# Editing a nanobody against ribosomal protein bS20

The target was the small ribosomal subunit protein bS20 from unclassified Elusimicrobiota.

Target sequence: MAKLKTGRHTGSLKQARKSKRQQKFNRNVKFNIRVAIKTLRKAVTDKNTEAIKKALSEAVSKIDKAAKHNIFHPNASNRKKSQMMRLASGASK

Starting nanobody, numbered sequentially along the chain: QVQLQESGGGLVQPGGSLTLSCAASGYDPRVDMMGWFRQAPGKENEGVAAIDTRDGDTTYADSVKGRFTISRDNAKDTVYLRMNSLKPEDTAIYYCASFLDDDNLNPEYDYWGQGTQVTVSS

In silico complex, binder last:
Amino acid sequence: MAKLKTGRHTGSLKQARKSKRQQKFNRNVKFNIRVAIKTLRKAVTDKNTEAIKKALSEAVSKIDKAAKHNIFHPNASNRKKSQMMRLASGASK
Amino acid sequence: QVQLQESGGGLVQPGGSLTLSCAASGYDPRVDMMGWFRQAPGKENEGVAAIDTRDGDTTYADSVKGRFTISRDNAKDTVYLRMNSLKPEDTAIYYCASFLDDDNLNPEYDYWGQGTQVTVSS
């Protein structure tokens, strides 16, 4: 009995397609978060207050989406949001 | 430490084609994804295309699917974005990025370039 291959054996093609779609979804969500974080860092470097506010809001929103979809542990999401908020407020004078 | 340098941007007419290149100098074996994102005037950054560095699997934004192709030359650590059937909406600064396999999304290891301008206009 190939229990290590159970998901592969019982409907393995269907499970493989579902797993691939979930992997692509997760990969896209993580990619968009990393893009949003880069946007915030660039806005902070440029000292552009309006861009900082917008980028922070977008980063928080995308991080929350990842937590909602169980892509990130809630604790990791909360830490990352706090980090983004500190980065944004440290740039304010 | 990885440094990324984009090239290949420019002015092109609607319906035209352009290929962007992203050369990596330095090396980090933990990089699991390379991709392109863009920023159009007045718009948020948008992820465009990404390629998994281990299995070569690709992901595209719906807005570019079927028109853009991401590819990678593993020997040169170079990523390409082949853009066909360009539209005015594709006008943006295009940035190359690489990412580590780190579920914590540690920004210390996110690498990105300076950007290259693509303008699609008659």

All structures and binding outcomes described here were predicted from models of the complex, and none was measured.

## Design 1: M33W

The starting nanobody served as the first reference. M33W replaced Met33 in its CDR1, which rested against the target's Phe31. Predicted affinity following the edit turned out lower. The model could not place the variant on the target with confidence, so any explanation is tentative, but the rigid indole may have been too bulky for the space methionine occupied.

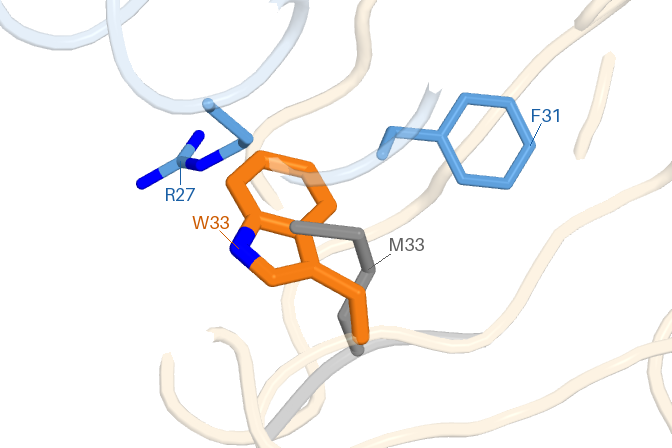
M33W laid onto the earlier design's pose near target Arg27 and Phe31, with the old side chain gray, the new one orange and target residues blue. Here and below, any dashes link polar atoms that lie close in one sampled model; a bond that most other predictions lack is treated as absent in the text.

## Design 2: P107R

Pro107, in the binder's CDR3, lay against the target's Arg41. It seemed from the modelling that P107R left affinity lower. Again no reliable binding pose emerged. A positive side chain beside Arg41 would plausibly be repelled, and the starting nanobody remained the reference.

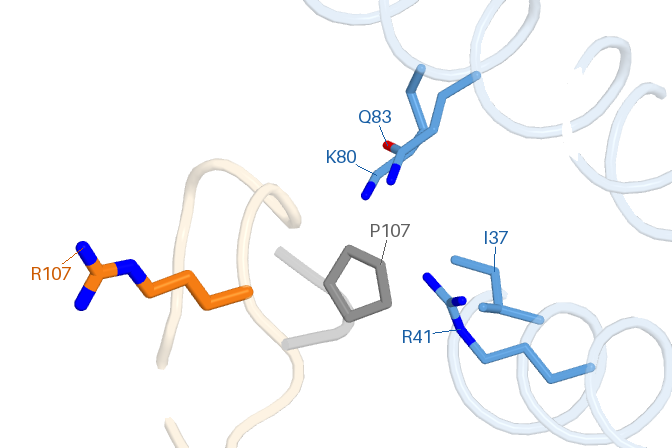
P107R with target Ile37, Arg41, Lys80 and Gln83.

## Design 3: P107D

P107D exchanged the same proline, beside target Arg41, for aspartate. The prediction was that it strengthened binding, and this design became the reference.

Asp107 formed a salt bridge with Arg41, suggesting that the site rewarded opposite charge. Other contacts shifted too. Binder Glu44 gained a salt bridge to target Lys62, and binder Asp101 paired with target Arg27 and Lys30. The binder's Asp32 and Met33 lost their respective contacts with target Arg34 and Phe31.

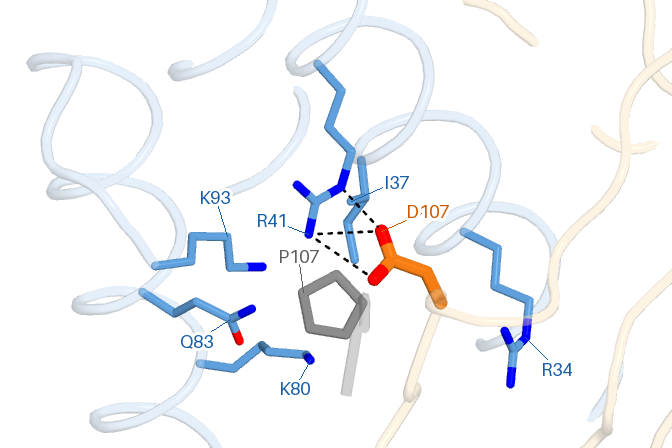
P107D with target Arg34, Ile37, Arg41, Lys80, Gln83 and Lys93.

## Design 4: L105F

Leu105 in CDR3 packed against the target's Lys30, Ile33, Arg34 and Phe72, with a backbone hydrogen bond to Lys80. By prediction, L105F likely made the nanobody a looser binder than the reference.

Phe105 kept the hydrogen bond and touched Ile33, Phe72 and Lys80, but no longer Lys30 or Arg34. Despite added packing elsewhere, including binder Asp103 against target Phe72, the broad ring perhaps fitted this patch less well than an aliphatic chain.

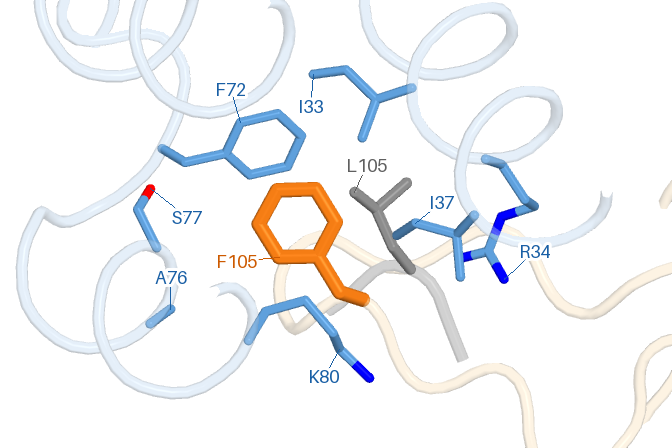
L105F with target Ile33, Arg34, Ile37, Phe72, Ala76, Ser77 and Lys80.

## Design 5: M33P

In the current reference, binder Met33 leaned on target Arg27. With M33P, computed binding went down.

Pro33 made no lasting contact with the target. The surroundings of Arg27 rearranged: binder Asp55 paired with it, Asp101 let go, and Arg54 brought a like charge close. Binder Leu105 also lost packing on target Lys30 and Ile33. With tryptophan and proline both faring worse, methionine's combination of reach and flexibility may have mattered.

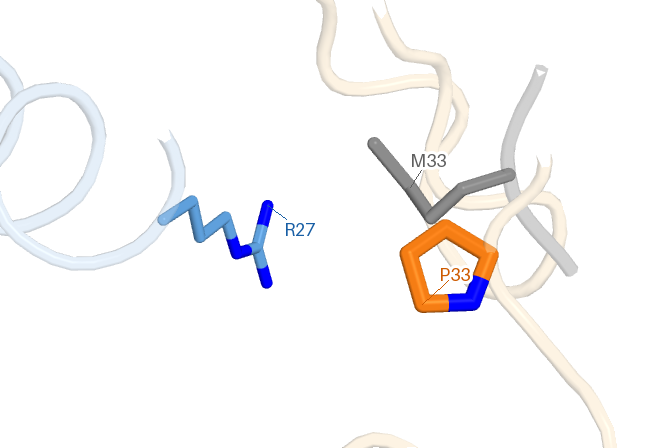
M33P with target Arg27.

## Design 6: F99Q

Phe99 in CDR3 packed against the target's Phe31 and Arg34. Predicted affinity after F99Q turned out far lower.

Gln99 still touched both residues, but an amide probably made a poor substitute for a ring able to lie against an aromatic group and an arginine. Among other shifts, the salt bridges from binder Glu44 to target Lys62 and from binder Asp57 to target Lys20 disappeared.

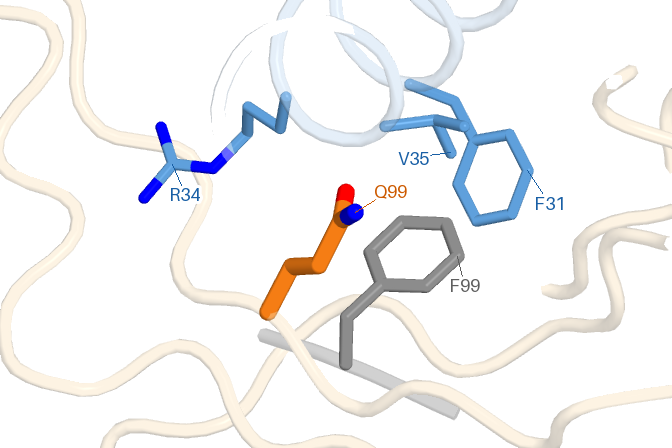
F99Q with target Phe31, Arg34 and Val35.

## Design 7: F99L

F99L put leucine in place of the same phenylalanine, next to target Phe31 and Arg34. The models suggested that it left affinity lower.

Leu99 retained both partners. Binder Asp107 gained a salt bridge to target Lys80, while binder Asp102 lost its bridge to Arg34 and Leu105 left target Lys30. The penalty was smaller than with glutamine, implying that hydrophobicity helped but did not replace an aromatic face.

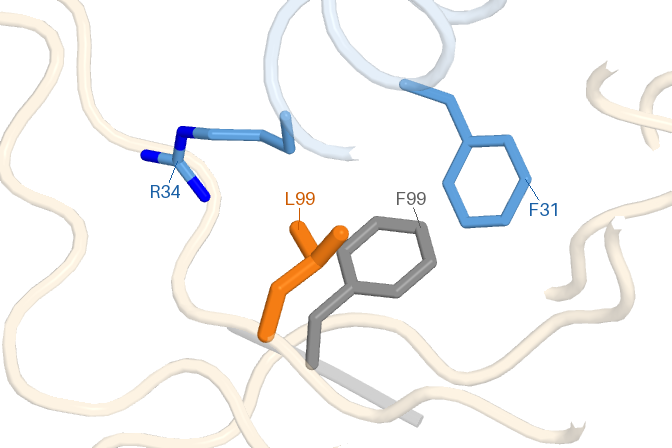
F99L with target Phe31 and Arg34.

## Design 8: D107E

D107E lengthened the binder's Asp107, salt-bridged to target Arg41, by a methylene group. The computed expectation was that it strengthened binding, and the design became the new reference.

Glu107 bridged to both Arg41 and Lys80 of the target. The extra reach probably let the carboxylate serve these basic residues together, consistent with the earlier preference for aspartate over proline and arginine.

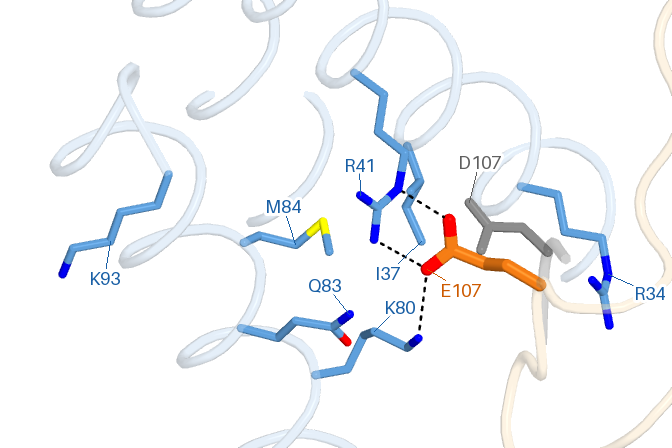
D107E with target Arg34, Ile37, Arg41, Lys80, Gln83, Met84 and Lys93.

## Design 9: L105M

Binder Leu105 now touched target Lys30, Ile33, Phe72 and Lys80, and kept its backbone hydrogen bond to Lys80. L105M likely made the nanobody neither tighter nor looser in predicted binding, so leucine stayed.

Met105 preserved all these contacts except the one with Lys30. A flexible nonpolar chain of similar size apparently covered Ile33 and Phe72 about as well.

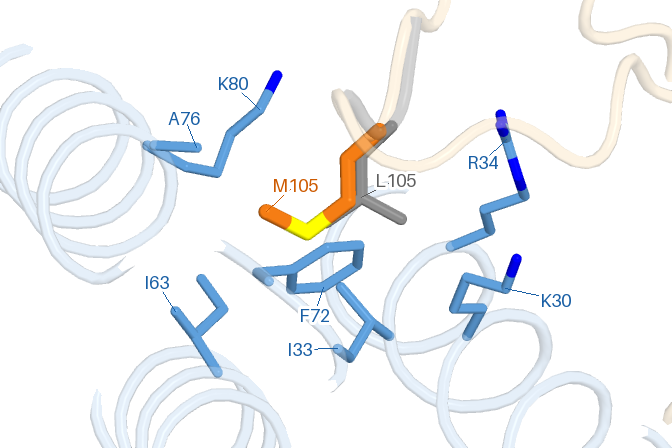
L105M with target Lys30, Ile33, Arg34, Ile63, Phe72, Ala76 and Lys80.

## Design 10: T59W

Thr59 in CDR2 rested on the target's Lys24. With T59W, modelled binding went down against the reference.

Trp59 packed on target Lys24 and Asn28 and hydrogen-bonded to the Lys24 backbone, but nearby binder Asp57 lost its salt bridge to target Arg27. The large ring may have bought its own contacts at the expense of a more valuable charge pair.

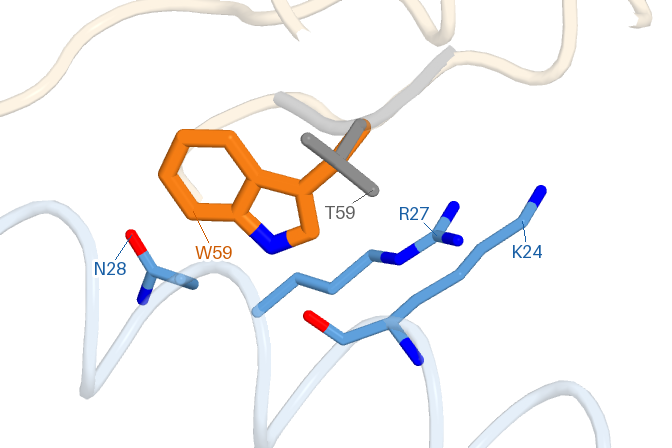
T59W with target Lys24, Arg27 and Asn28.

## Design 11: D102N

D102N removed the charge from Asp102 in CDR3, which formed a salt bridge with target Arg34. Predicted affinity turned out essentially unchanged, and the edit was not kept.

Asn102 hydrogen-bonded to Arg34 instead. Elsewhere, binder Thr59 gained a hydrogen bond to target Asn28, and binder Leu105 lost touch with target Lys30. A neutral polar partner seemed sufficient at this position.

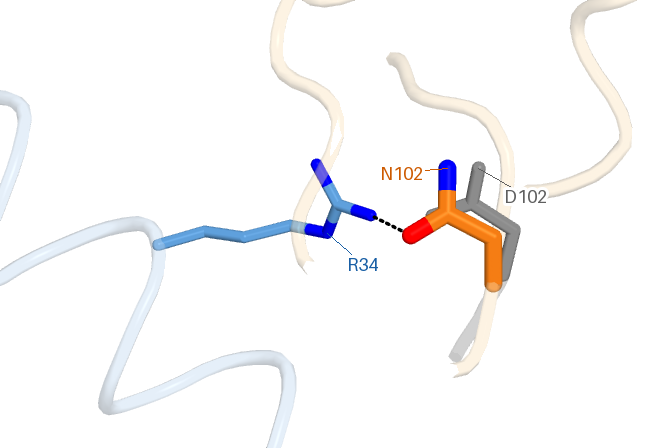
D102N with target Arg34.

## Design 12: F99Y

F99Y added a hydroxyl to binder Phe99, the ring against target Phe31 and Arg34. It appeared from the calculation that this left affinity higher, and the design became the reference.

Tyr99 packed on the same residues. Binder Thr59 gained a hydrogen bond to target Asn28, and binder Asp101 packed on target Lys30 as Leu105 left it. Keeping the ring fitted the pattern at this position, but the contacts did not clearly explain the hydroxyl's advantage.

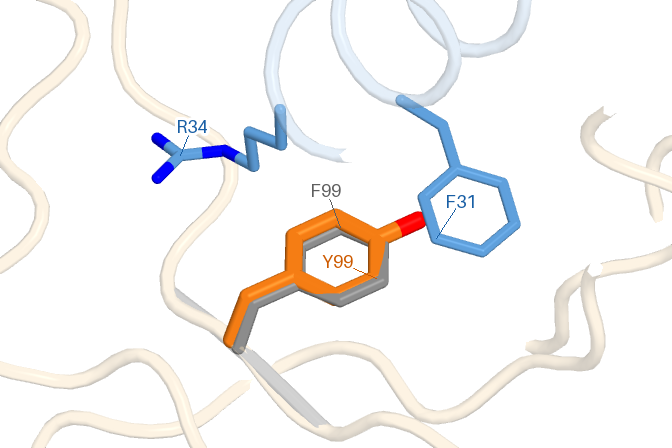
F99Y with target Phe31 and Arg34.

## Design 13: L100K

Leu100 in CDR3 engaged target Arg34 through a backbone hydrogen bond. The prediction was that L100K left binding about the same, and the reference stood.

Lys100 made the same bond. Because the contact belonged to the main chain, the side chain probably mattered little, even when positively charged.

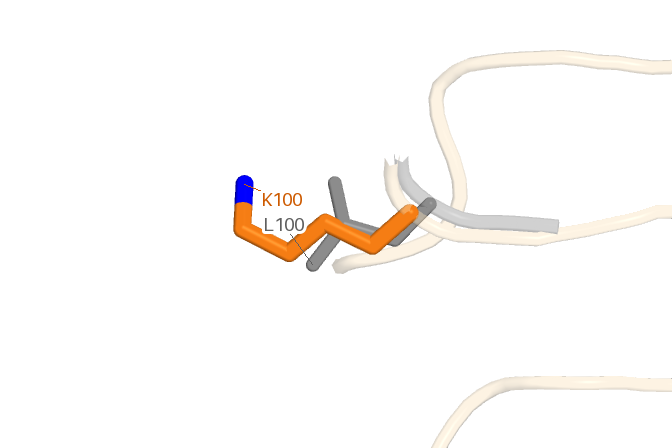
L100K, with no target residue close enough to be drawn.

## Design 14: D57Y

Asp57 in CDR2 packed on target Lys20 and formed salt bridges with Lys20, Lys24 and Arg27. In the models, D57Y likely made the nanobody a far looser binder than the reference.

Tyr57 touched Lys20 and Lys24, but the salt bridges were gone. Binder Asp52 and Thr59 also stopped packing on Arg27, and Thr58 lost its backbone hydrogen bond to Lys24. The carboxylate had probably anchored the whole loop to this basic stretch of helix.

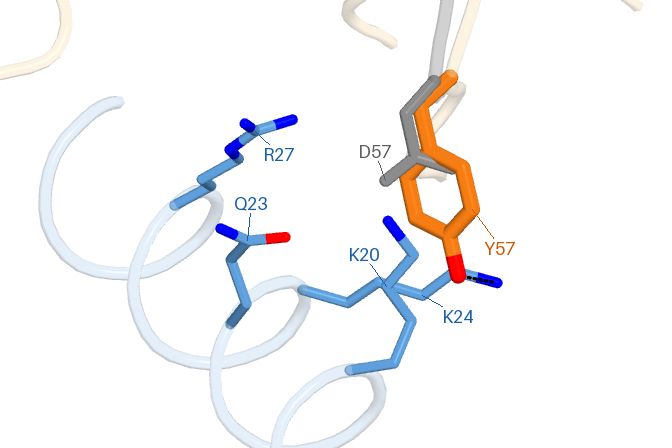
D57Y with target Lys20, Gln23, Lys24 and Arg27.

## Design 15: Y99G

Y99G removed the binder side chain that lay against target Phe31 and Arg34. Computed binding fell far below that of the reference.

Gly99 held no persistent target contact. Binder Thr59 and Tyr60 lost their hydrogen bonds to target Asn28, and Thr59 came off target Arg27. The ring thus seemed to support the seating of the nanobody beyond its immediate neighbors, although glycine's flexibility may also have contributed.

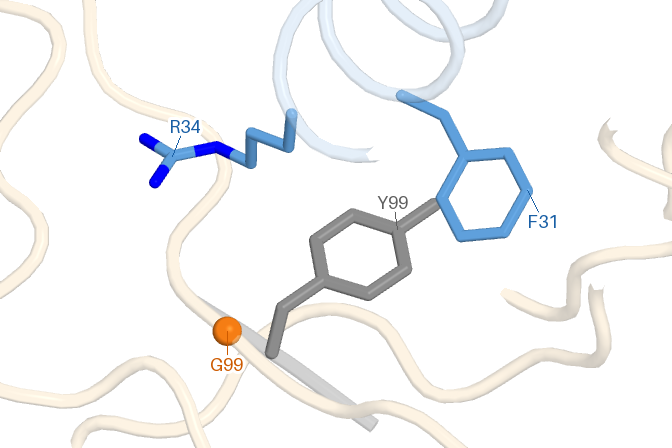
Y99G with target Phe31 and Arg34.

## Design 16: T58S

Thr58 in CDR2 made a backbone hydrogen bond to target Lys24. Predicted affinity following T58S turned out about the same, so threonine was retained.

Ser58 preserved the bond, though binder Thr59 lost its packing on target Arg27. The missing methyl group apparently contributed little to a contact made by the backbone.

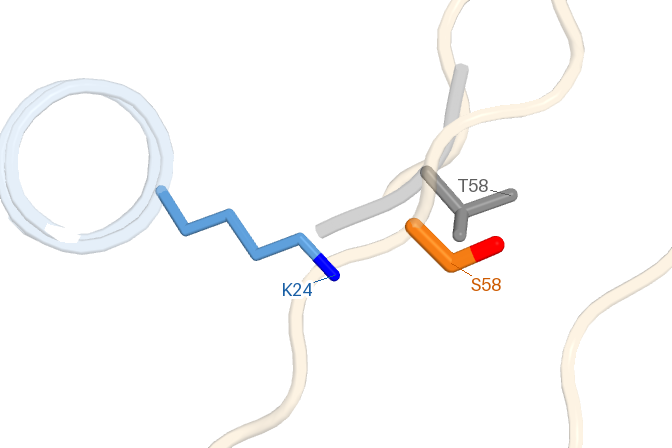
T58S with target Lys24.

## Design 17: L105K

Binder Leu105 sat against target Ile33, Phe72 and Lys80, with its backbone hydrogen-bonded to Lys80. It seemed from the prediction that L105K left affinity far lower.

Lys105 only grazed Lys80 and abandoned the nonpolar patch. Binder Thr59 and Tyr60 lost their hydrogen bonds to target Asn28, and binder Asp101 its packing on target Lys30. A charged amine was probably unwelcome both against hydrophobic groups and beside another lysine.

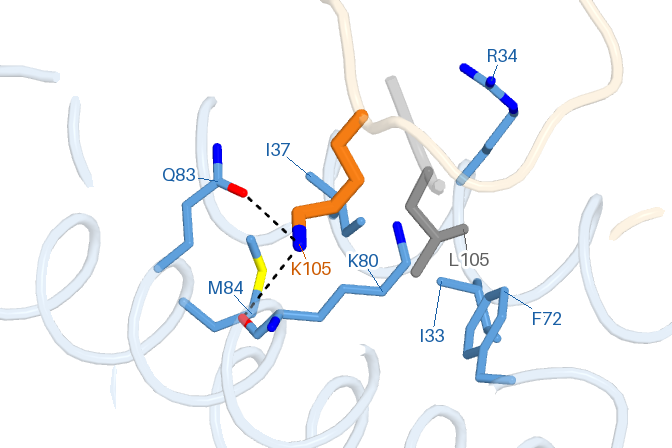
L105K with target Ile33, Arg34, Ile37, Phe72, Lys80, Gln83 and Met84.

## The resulting nanobody

The best design overall was design 12, carrying F99Y/P107E, with the glutamate reached by way of aspartate. It was predicted to bind far better than the starting nanobody, and its interface was modelled with confidence.

Final sequence: QVQLQESGGGLVQPGGSLTLSCAASGYDPRVDMMGWFRQAPGKENEGVAAIDTRDGDTTYADSVKGRFTISRDNAKDTVYLRMNSLKPEDTAIYYCASYLDDDNLNEEYDYWGQGTQVTVSS

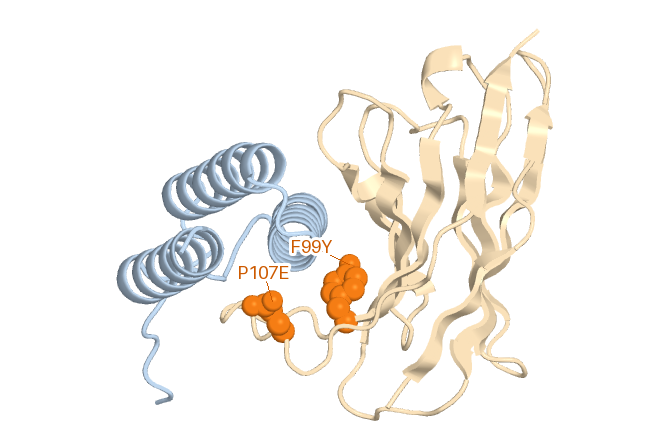
The whole final complex, with the target pale blue, the binder pale orange and the side chains changed by F99Y/P107E as orange spheres.

## What bS20 wants from a binder

The predictions favored acidic side chains facing the target's clusters of basic residues. Binder position 57 needed its aspartate against target Lys20, Lys24 and Arg27, and position 107 did best with glutamate, long enough to reach target Arg41 and Lys80. Not every charge was essential, since binder position 102 accepted asparagine.

They also favored specific shapes at the nonpolar contacts. Binder position 99 wanted an aromatic ring, preferably tyrosine, against target Phe31 and Arg34. Position 105 wanted an aliphatic chain, leucine or methionine, against target Ile33 and Phe72. Binder positions 58 and 100, which bonded through the backbone, tolerated the replacements tried.

The changes to avoid, according to the models, were positive charge at binder positions 105 and 107, loss of the ring at 99 or the acid at 57, bulky aromatics at 33, 59 and 105, and proline at 33. Added local contacts did not guarantee stronger predicted binding when an edit disturbed the interactions around it.